Interviewer: What is the target, and where does the binder sit?

Designer: It is a bacterial protein annotated as a copper amine oxidase, possibly just one domain of it. The site consists mostly of loops, with a few helical residues, and mixes hydrophobic and charged side chains.

Interviewer: The target sequence is: MTVHRHPSCGCCGGWVQHMRQAGFPVNVVNVDDVMTPKRRLGVPDTQASCHTTEVAGYVVEGHVPAGDIQRLLRERPAARGLVLPGMPLGSPGMEVADGRRQAYTVQLLGHDGRLSTFQHHPASAGKRSPAR

The starting design, an 84-residue minibinder, is: DPEEERLAREFLAHLARRVREKLGLDVEATARLEPHYWLGTARSKADPDIVLETAFIFDPKEPIVNAQVYDEDGEKVMTVIFRR

Predicted structure:
């Protein structure tokens, strides 16, 4: 897979490690304008994240879990790819110290620009310091 | 970094306005710097148990911040787009 990022962006490094641990060969391409690969690949502004990935003819925008990419490549739907806007806490590469996770939905981006649910990832409460 | 701090304050003011407009909440918005992103918090002035959270970055080459805002249960309640 090929990951496009600005060289000053640190948050995608953890995501790249997650992809490599899942067995994906990753080539990182530093770009000056992160919007160029998004426009070329048809990523809407409302779905933008800090990095944009190409894999097997699909776009993968943002901190998409490796399991969802593996399912995408098994099913091979007629689509542009997967999108996850922003940087949800607890998504791959956005882990927080207390282990909490925000709910996020990986969406399938159709060739017509329409979105449909690909995988919902529910919120999870982190470890809290209980009163003792 | 003074420029990032100024941009963070401008974003926080924008966030507070958007939260009032969309959710009807009067909030105090603050942020702290994490190693690779800013963590923004908007706390209701009327009920301090109501807290909203968003992670965001300032990319020197990207004029737009696309911030997803979450409630205390981890559910997304709104999107905030900040243009500088």
């Amino acid at each position: 897979m090929t990951v496009h990022r600005h060289p000053s962006c640190g948050c995608c490094g953890g995501w790249v490690q997650h992809m490599r641990q899942a067995g994906f060969p990753v080539n990182v391409v530093n770009v000056d304008d992160v919007m160029t690969p998004k426009r070329r690949l048809g990523v809407p502004d409302t779905q933008a994240s800090c990095h944009t990935t190409e894999v097997a003819g699909y776009v993968v925008e943002g901190h998409v879990p490796a399991g969802d990419i593996q399912r995408l490549l098994r099913e091979r739907p007629a689509a542009r790819g997967l999108v996850l806007p922003g940087m949800p806490l607890g998504s791959p590469g956005m882990e927080v110290a207390d282990g909490r996770r925000q709910a996020y939905t990986v969406q399938l981006l159709g060739h017509d620009g329409r979105l449909s649910t690909f995988q919902h990832h529910p919120a999870s409460a982190g470890k809290r310091s209980p009163a003792r | 970094d003074p420029e990032e701090e100024r941009l963070a304050r401008e974003f926080l003011a924008h966030l507070a306005r958007r939260v009032r407009e969309k959710l009807g909440l009067d909030v105090e918005a603050t942020a702290r710097l994490e190693p690779h992103y800013w963590l923004g918090t908007a706390r209701s002035k009327a009920d301090p148990d109501i807290v909203l959270e968003t992670a965001f970055i300032f990319d020197p080459k990207e004029p737009i911040v696309n911030a997803q805002v979450y409630d205390e249960d981890g559910e997304k309640v709104m999107t905030v787009i900040f243009r500088r």

How is each substitution judged?

Designer: Every structure and effect comes from a computed prediction of the interface, with nothing measured in a lab. Each variant is compared with the baseline, the best design so far.

Interviewer: What does Glu53→Gln, in the binder's third strand, do?

Designer: Predicted affinity is about the same, so Glu53 stays. The glutamate lies against target Leu89, forms a salt bridge with Arg100 and hydrogen-bonds to Gln102. Glutamine keeps only a link to Arg100, now a hydrogen bond. Elsewhere, binder Ile64 gains contact with target Met35, and binder Arg83 pairs with target Asp45, which may offset the losses.

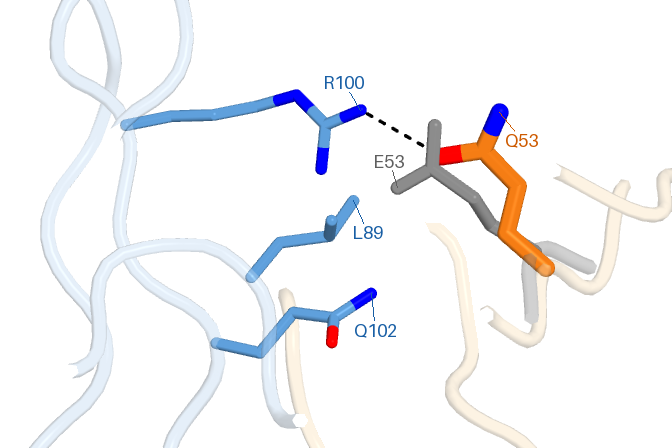
Glu53→Gln beside target Leu89, Arg100 and Gln102, with the old side chain gray, the new one orange and target residues blue. Only one of the repeated predictions is pictured each time, with dashes for its possible hydrogen bonds; the text counts only contacts that most of the models share.

Interviewer: And Tyr70→Arg, in the fourth strand?

Designer: That is predicted to weaken binding. Tyrosine rests against target Gln102. Arginine keeps that contact, reaches Pro88 and hydrogen-bonds to the Ala103 backbone, but binder Glu53 loses touch with target Leu89. The added contacts may not make up for replacing an aromatic ring with a flexible, charged chain.

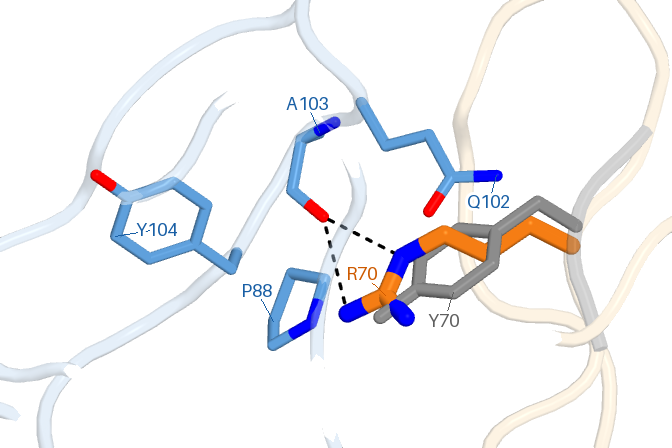
Tyr70→Arg with target Pro88, Gln102, Ala103 and Tyr104.

Interviewer: What about Ala55→Ile, in the third strand?

Designer: Predicted affinity is lower. Alanine only grazes target Met87, Leu89 and Met94. Isoleucine meets Met87 and Leu89 more fully, but binder Tyr37 and Glu53 both lose their contact with Leu89. The branched side chain seems to gain its place at its neighbors' expense.

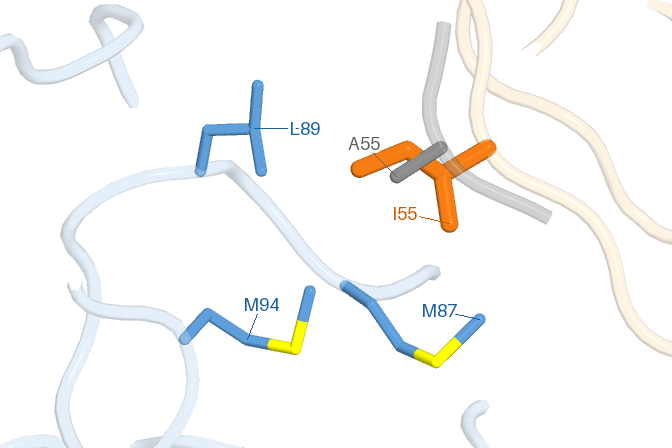
Ala55→Ile with target Met87, Leu89 and Met94.

Interviewer: How does Ile64→Val fare in the fourth strand?

Designer: It leaves predicted binding essentially unchanged. Isoleucine only brushes target Asp45, and the shorter valine has no consistent target contact, so there is probably little to lose. Ile64 stays.

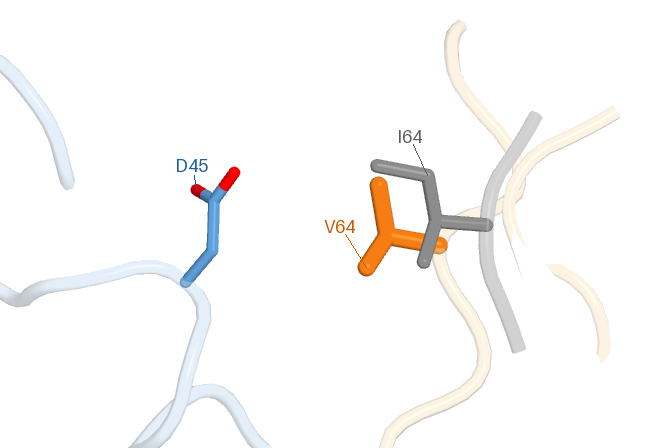
Ile64→Val with target Asp45.

Interviewer: What happens with Glu53→Ser?

Designer: Binding is predicted to weaken sharply. Serine retains a hydrogen bond to target Gln102 but loses both Leu89 and Arg100. Since the tolerated glutamine still reaches Arg100, serine may simply be too short.

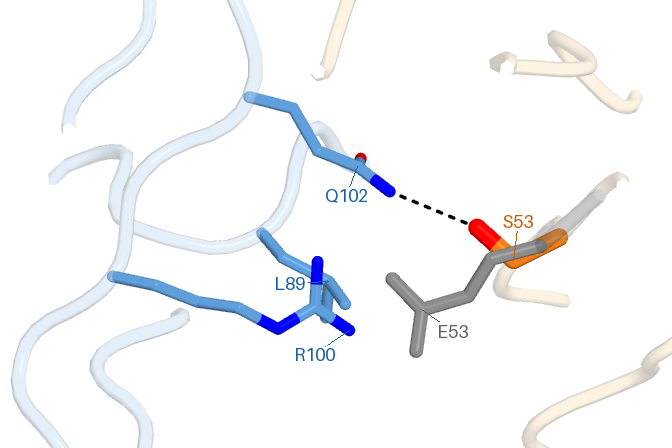
Glu53→Ser with target Leu89, Arg100 and Gln102.

Interviewer: And Glu53→Leu?

Designer: Predicted affinity is far lower. The binder cannot be placed reliably, so I can't describe new contacts. Leucine's side chain cannot make glutamate's polar links to target Arg100 and Gln102. Together, the substitutions here suggest a need for both length and polarity.

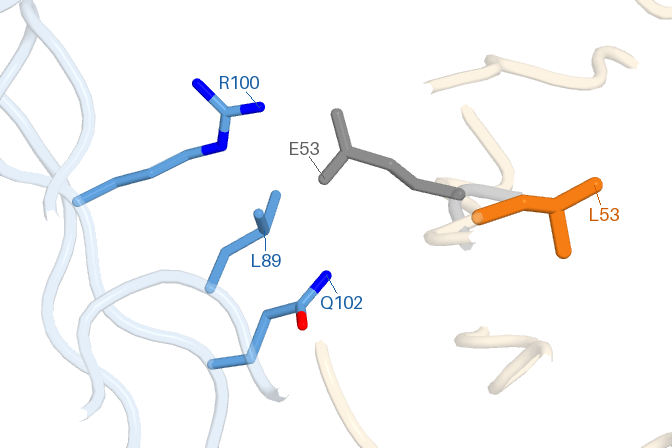
Glu53→Leu, overlaid on the baseline pose, with target Leu89, Arg100 and Gln102.

Interviewer: What does Glu75→Phe do in its binder loop?

Designer: It makes no appreciable difference to predicted affinity and is not kept. Glutamate skims target Ala103 and Ala123, while phenylalanine settles against Ala103. Covering so small a side chain apparently adds little.

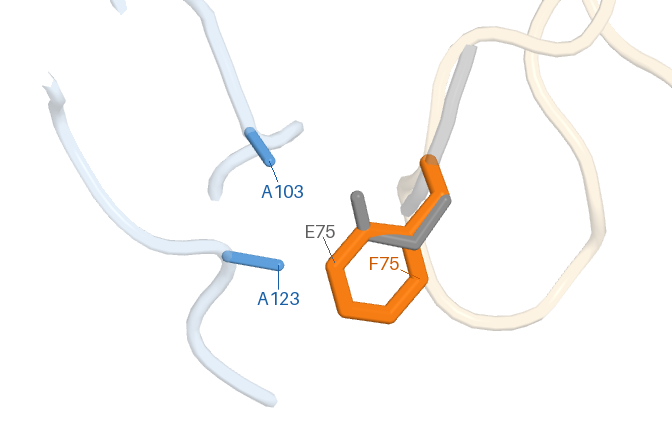
Glu75→Phe with target Ala103 and Ala123.

Interviewer: How about Gln68→His, in the fourth strand?

Designer: The substitution is predicted to weaken binding. Both residues touch target Pro85, but with histidine, binder Glu53 loses target Leu89 and Gln102, and binder Asn66 loses its hydrogen bond to the target's Thr46 backbone. The stiffer ring may shift how the binder's strands sit.

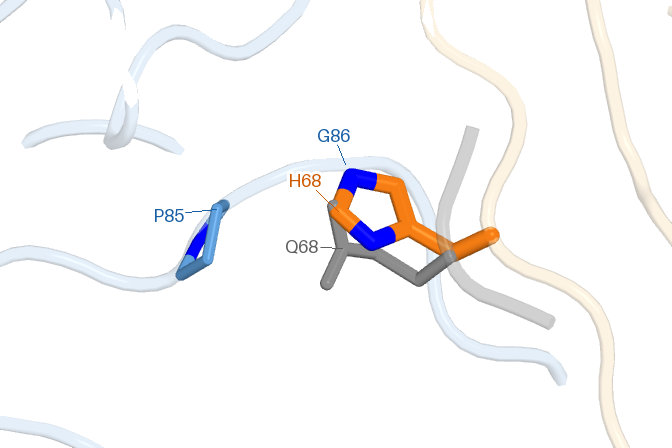
Gln68→His with target Pro85 and Gly86.

Interviewer: And the loop substitution Glu62→Ser?

Designer: It is predicted to strengthen binding, and this variant becomes the baseline. Glutamate lies against target Val34 and Met35. Serine hardly reaches them, while binder Ile64 now sits against target Asp45. Taking a charge away from two hydrophobic side chains may lower the cost of shedding water, or the smaller residue may allow a closer fit.

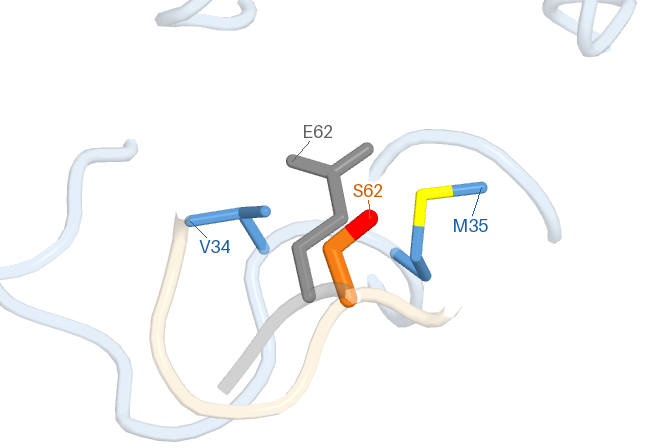
Glu62→Ser with target Val34 and Met35.

Interviewer: With Ser62 in place, what does Tyr70→Phe do?

Designer: Predicted affinity is higher, so Phe70 is carried forward too. The ring keeps tyrosine's contact with target Gln102 and adds Pro88. Arginine also reaches Pro88, yet is predicted to weaken binding, so the benefit probably lies in offering the proline a nonpolar ring.

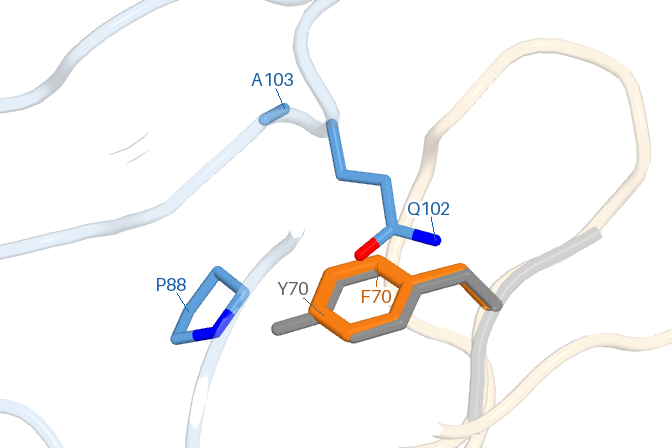
Tyr70→Phe with target Pro88, Gln102 and Ala103.

Interviewer: What about Gln68→Trp?

Designer: It lowers predicted affinity. Where glutamine touches only target Pro85, tryptophan also covers Leu84, Gly86, Pro88 and Tyr104. However, binder Ala55 loses the contact it has with target Met87 in this baseline, and binder Asn66 trades its hydrogen bond to the target's Thr46 backbone for simple packing. Both rings tried here cost that bond, which may matter more than extra surface.

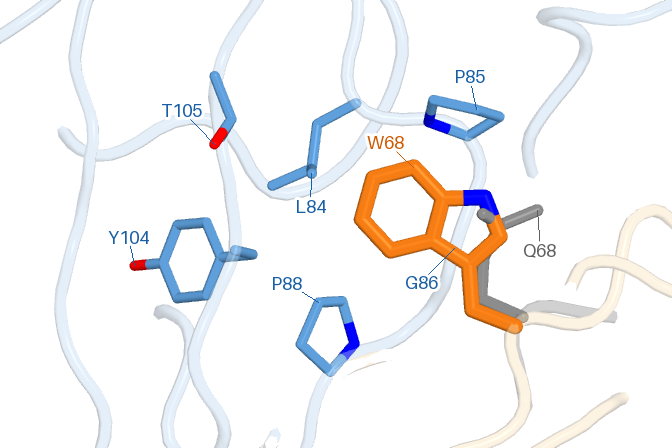
Gln68→Trp with target Leu84, Pro85, Gly86, Pro88 and Tyr104.

Interviewer: How does Ala55→Trp fare?

Designer: It is predicted to weaken binding greatly. Alanine fits against target Met87, whereas the tryptophan variant has no dependable modelled placement. Taken with isoleucine, this suggests there is little room at this position.

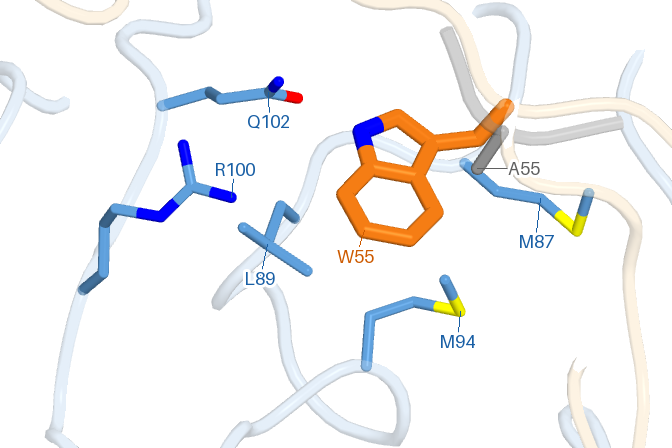
Ala55→Trp with target Met87, Leu89, Met94, Arg100 and Gln102.

Interviewer: And Tyr37→Ile, in the second strand?

Designer: Predicted affinity is much lower. Tyrosine spans target Leu89 and Met94, while isoleucine keeps Met94 but exchanges Leu89 for Cys11. Binder His36 also loses target Cys11, and binder Glu53 loses target Leu89 and Gln102. The broad ring may both cover this hydrophobic patch and help position its neighbors.

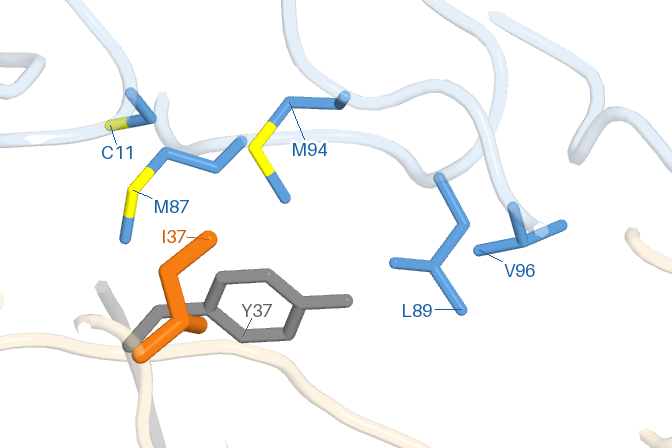
Tyr37→Ile with target Cys11, Met87, Leu89, Met94 and Val96.

Interviewer: What does the loop substitution Gly74→Asp do?

Designer: Predicted binding holds about level, and Gly74 stays. Both residues make a backbone-to-backbone hydrogen bond with target Ala103. Aspartate adds a salt bridge to target Arg100 and a contact with Gln102, so the contacts alone don't explain the lack of gain.

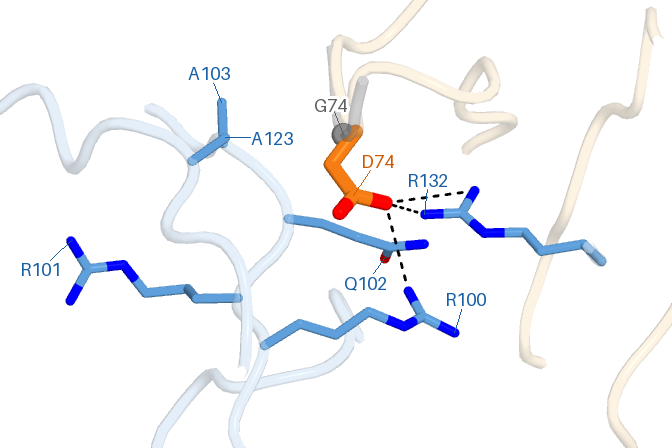
Gly74→Asp with target Arg100, Gln102, Ala103 and nearby residues.

Interviewer: How about Asp59→Leu, also in a loop?

Designer: Leucine is predicted to strengthen binding, and it joins Ser62 and Phe70 in the baseline. Aspartate touches target Val34, while leucine touches both Val34 and Cys50. A hydrophobic side chain probably suits these partners better than a carboxylate, echoing the result at binder position 62.

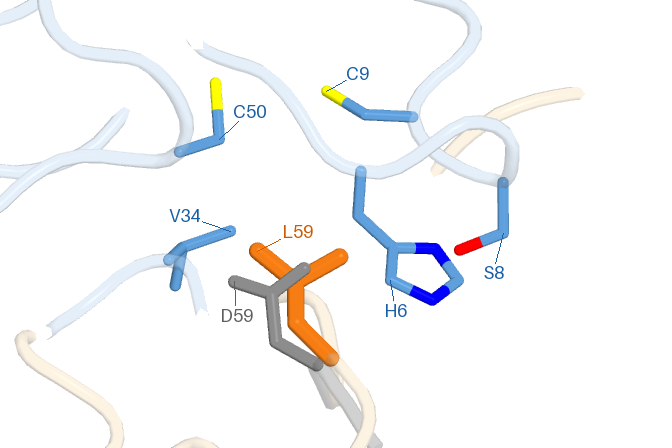
Asp59→Leu with target His6, Ser8, Cys9, Val34 and Cys50.

Interviewer: What happens with Ala46→Asp, in another binder loop?

Designer: Predicted affinity is much the same, so Ala46 stays. Neither residue makes lasting contact with the target, which probably explains the tolerance. Binder Ala55 loses its contact with target Met87, without evident cost.

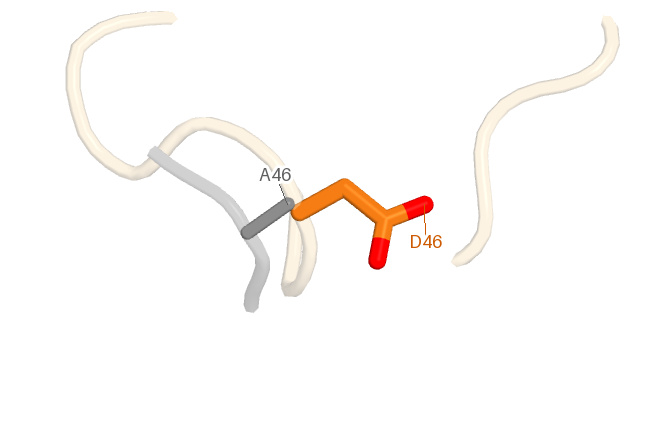
Ala46→Asp, with no target residue near enough to show.

Interviewer: And Pro63→Arg, just before the fourth strand?

Designer: It is predicted to leave binding about where it is, and Pro63 stays. Proline rests on target Met35, while arginine finds no regular partner, so that contact appears dispensable.

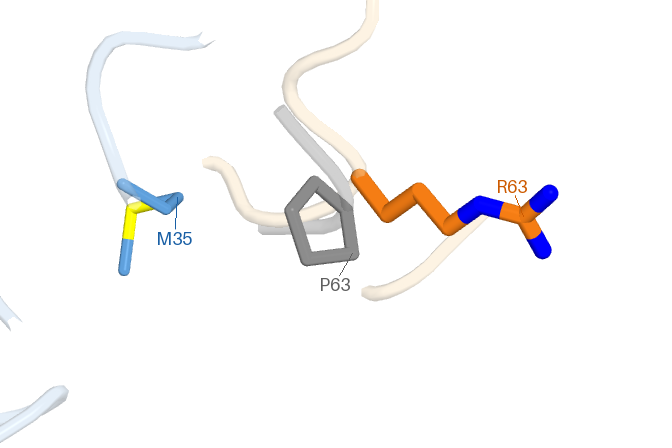
Pro63→Arg with target Met35.

Interviewer: Which design is best overall?

Designer: The one carrying Asp59→Leu, Glu62→Ser and Tyr70→Phe. Its predicted affinity is far higher than the starting design's, and its interface is modelled with confidence. Its sequence is: DPEEERLAREFLAHLARRVREKLGLDVEATARLEPHYWLGTARSKADPDIVLETAFIFLPKSPIVNAQVFDEDGEKVMTVIFRR

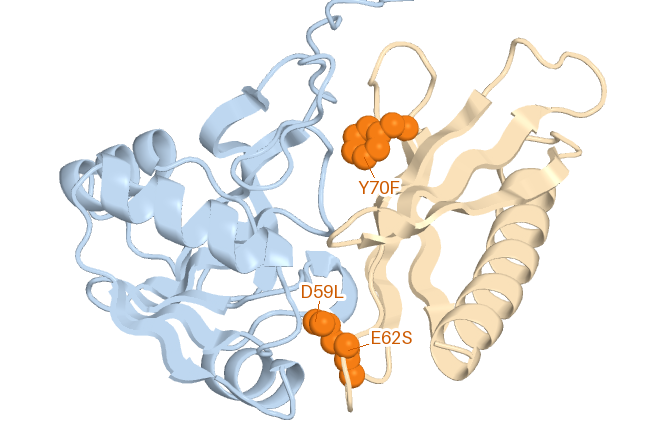
The whole final complex, with the target pale blue, the binder pale orange and the side chains of binder Leu59, Ser62 and Phe70 as orange spheres.

Interviewer: So what does this target want from a binder?

Designer: The predictions favor an aromatic ring at binder position 37 over target Leu89 and Met94, a small residue at 55 beside target Met87, and a long polar side chain at 53 that reaches target Arg100. In the fourth strand, they favor glutamine at 68, which leaves binder Asn66 bonded to the backbone of target Asp45, Thr46 and Ala48, and a nonpolar ring at 70 against target Pro88. Near target Val34, they prefer leucine at 59 and serine at 62 to acidic residues.

They argue against bulk at binder position 55, rings at 68, a short or nonpolar residue at 53, isoleucine at 37 and arginine at 70. Extra contacts at one position tend to bring no predicted gain when the neighboring residues lose theirs.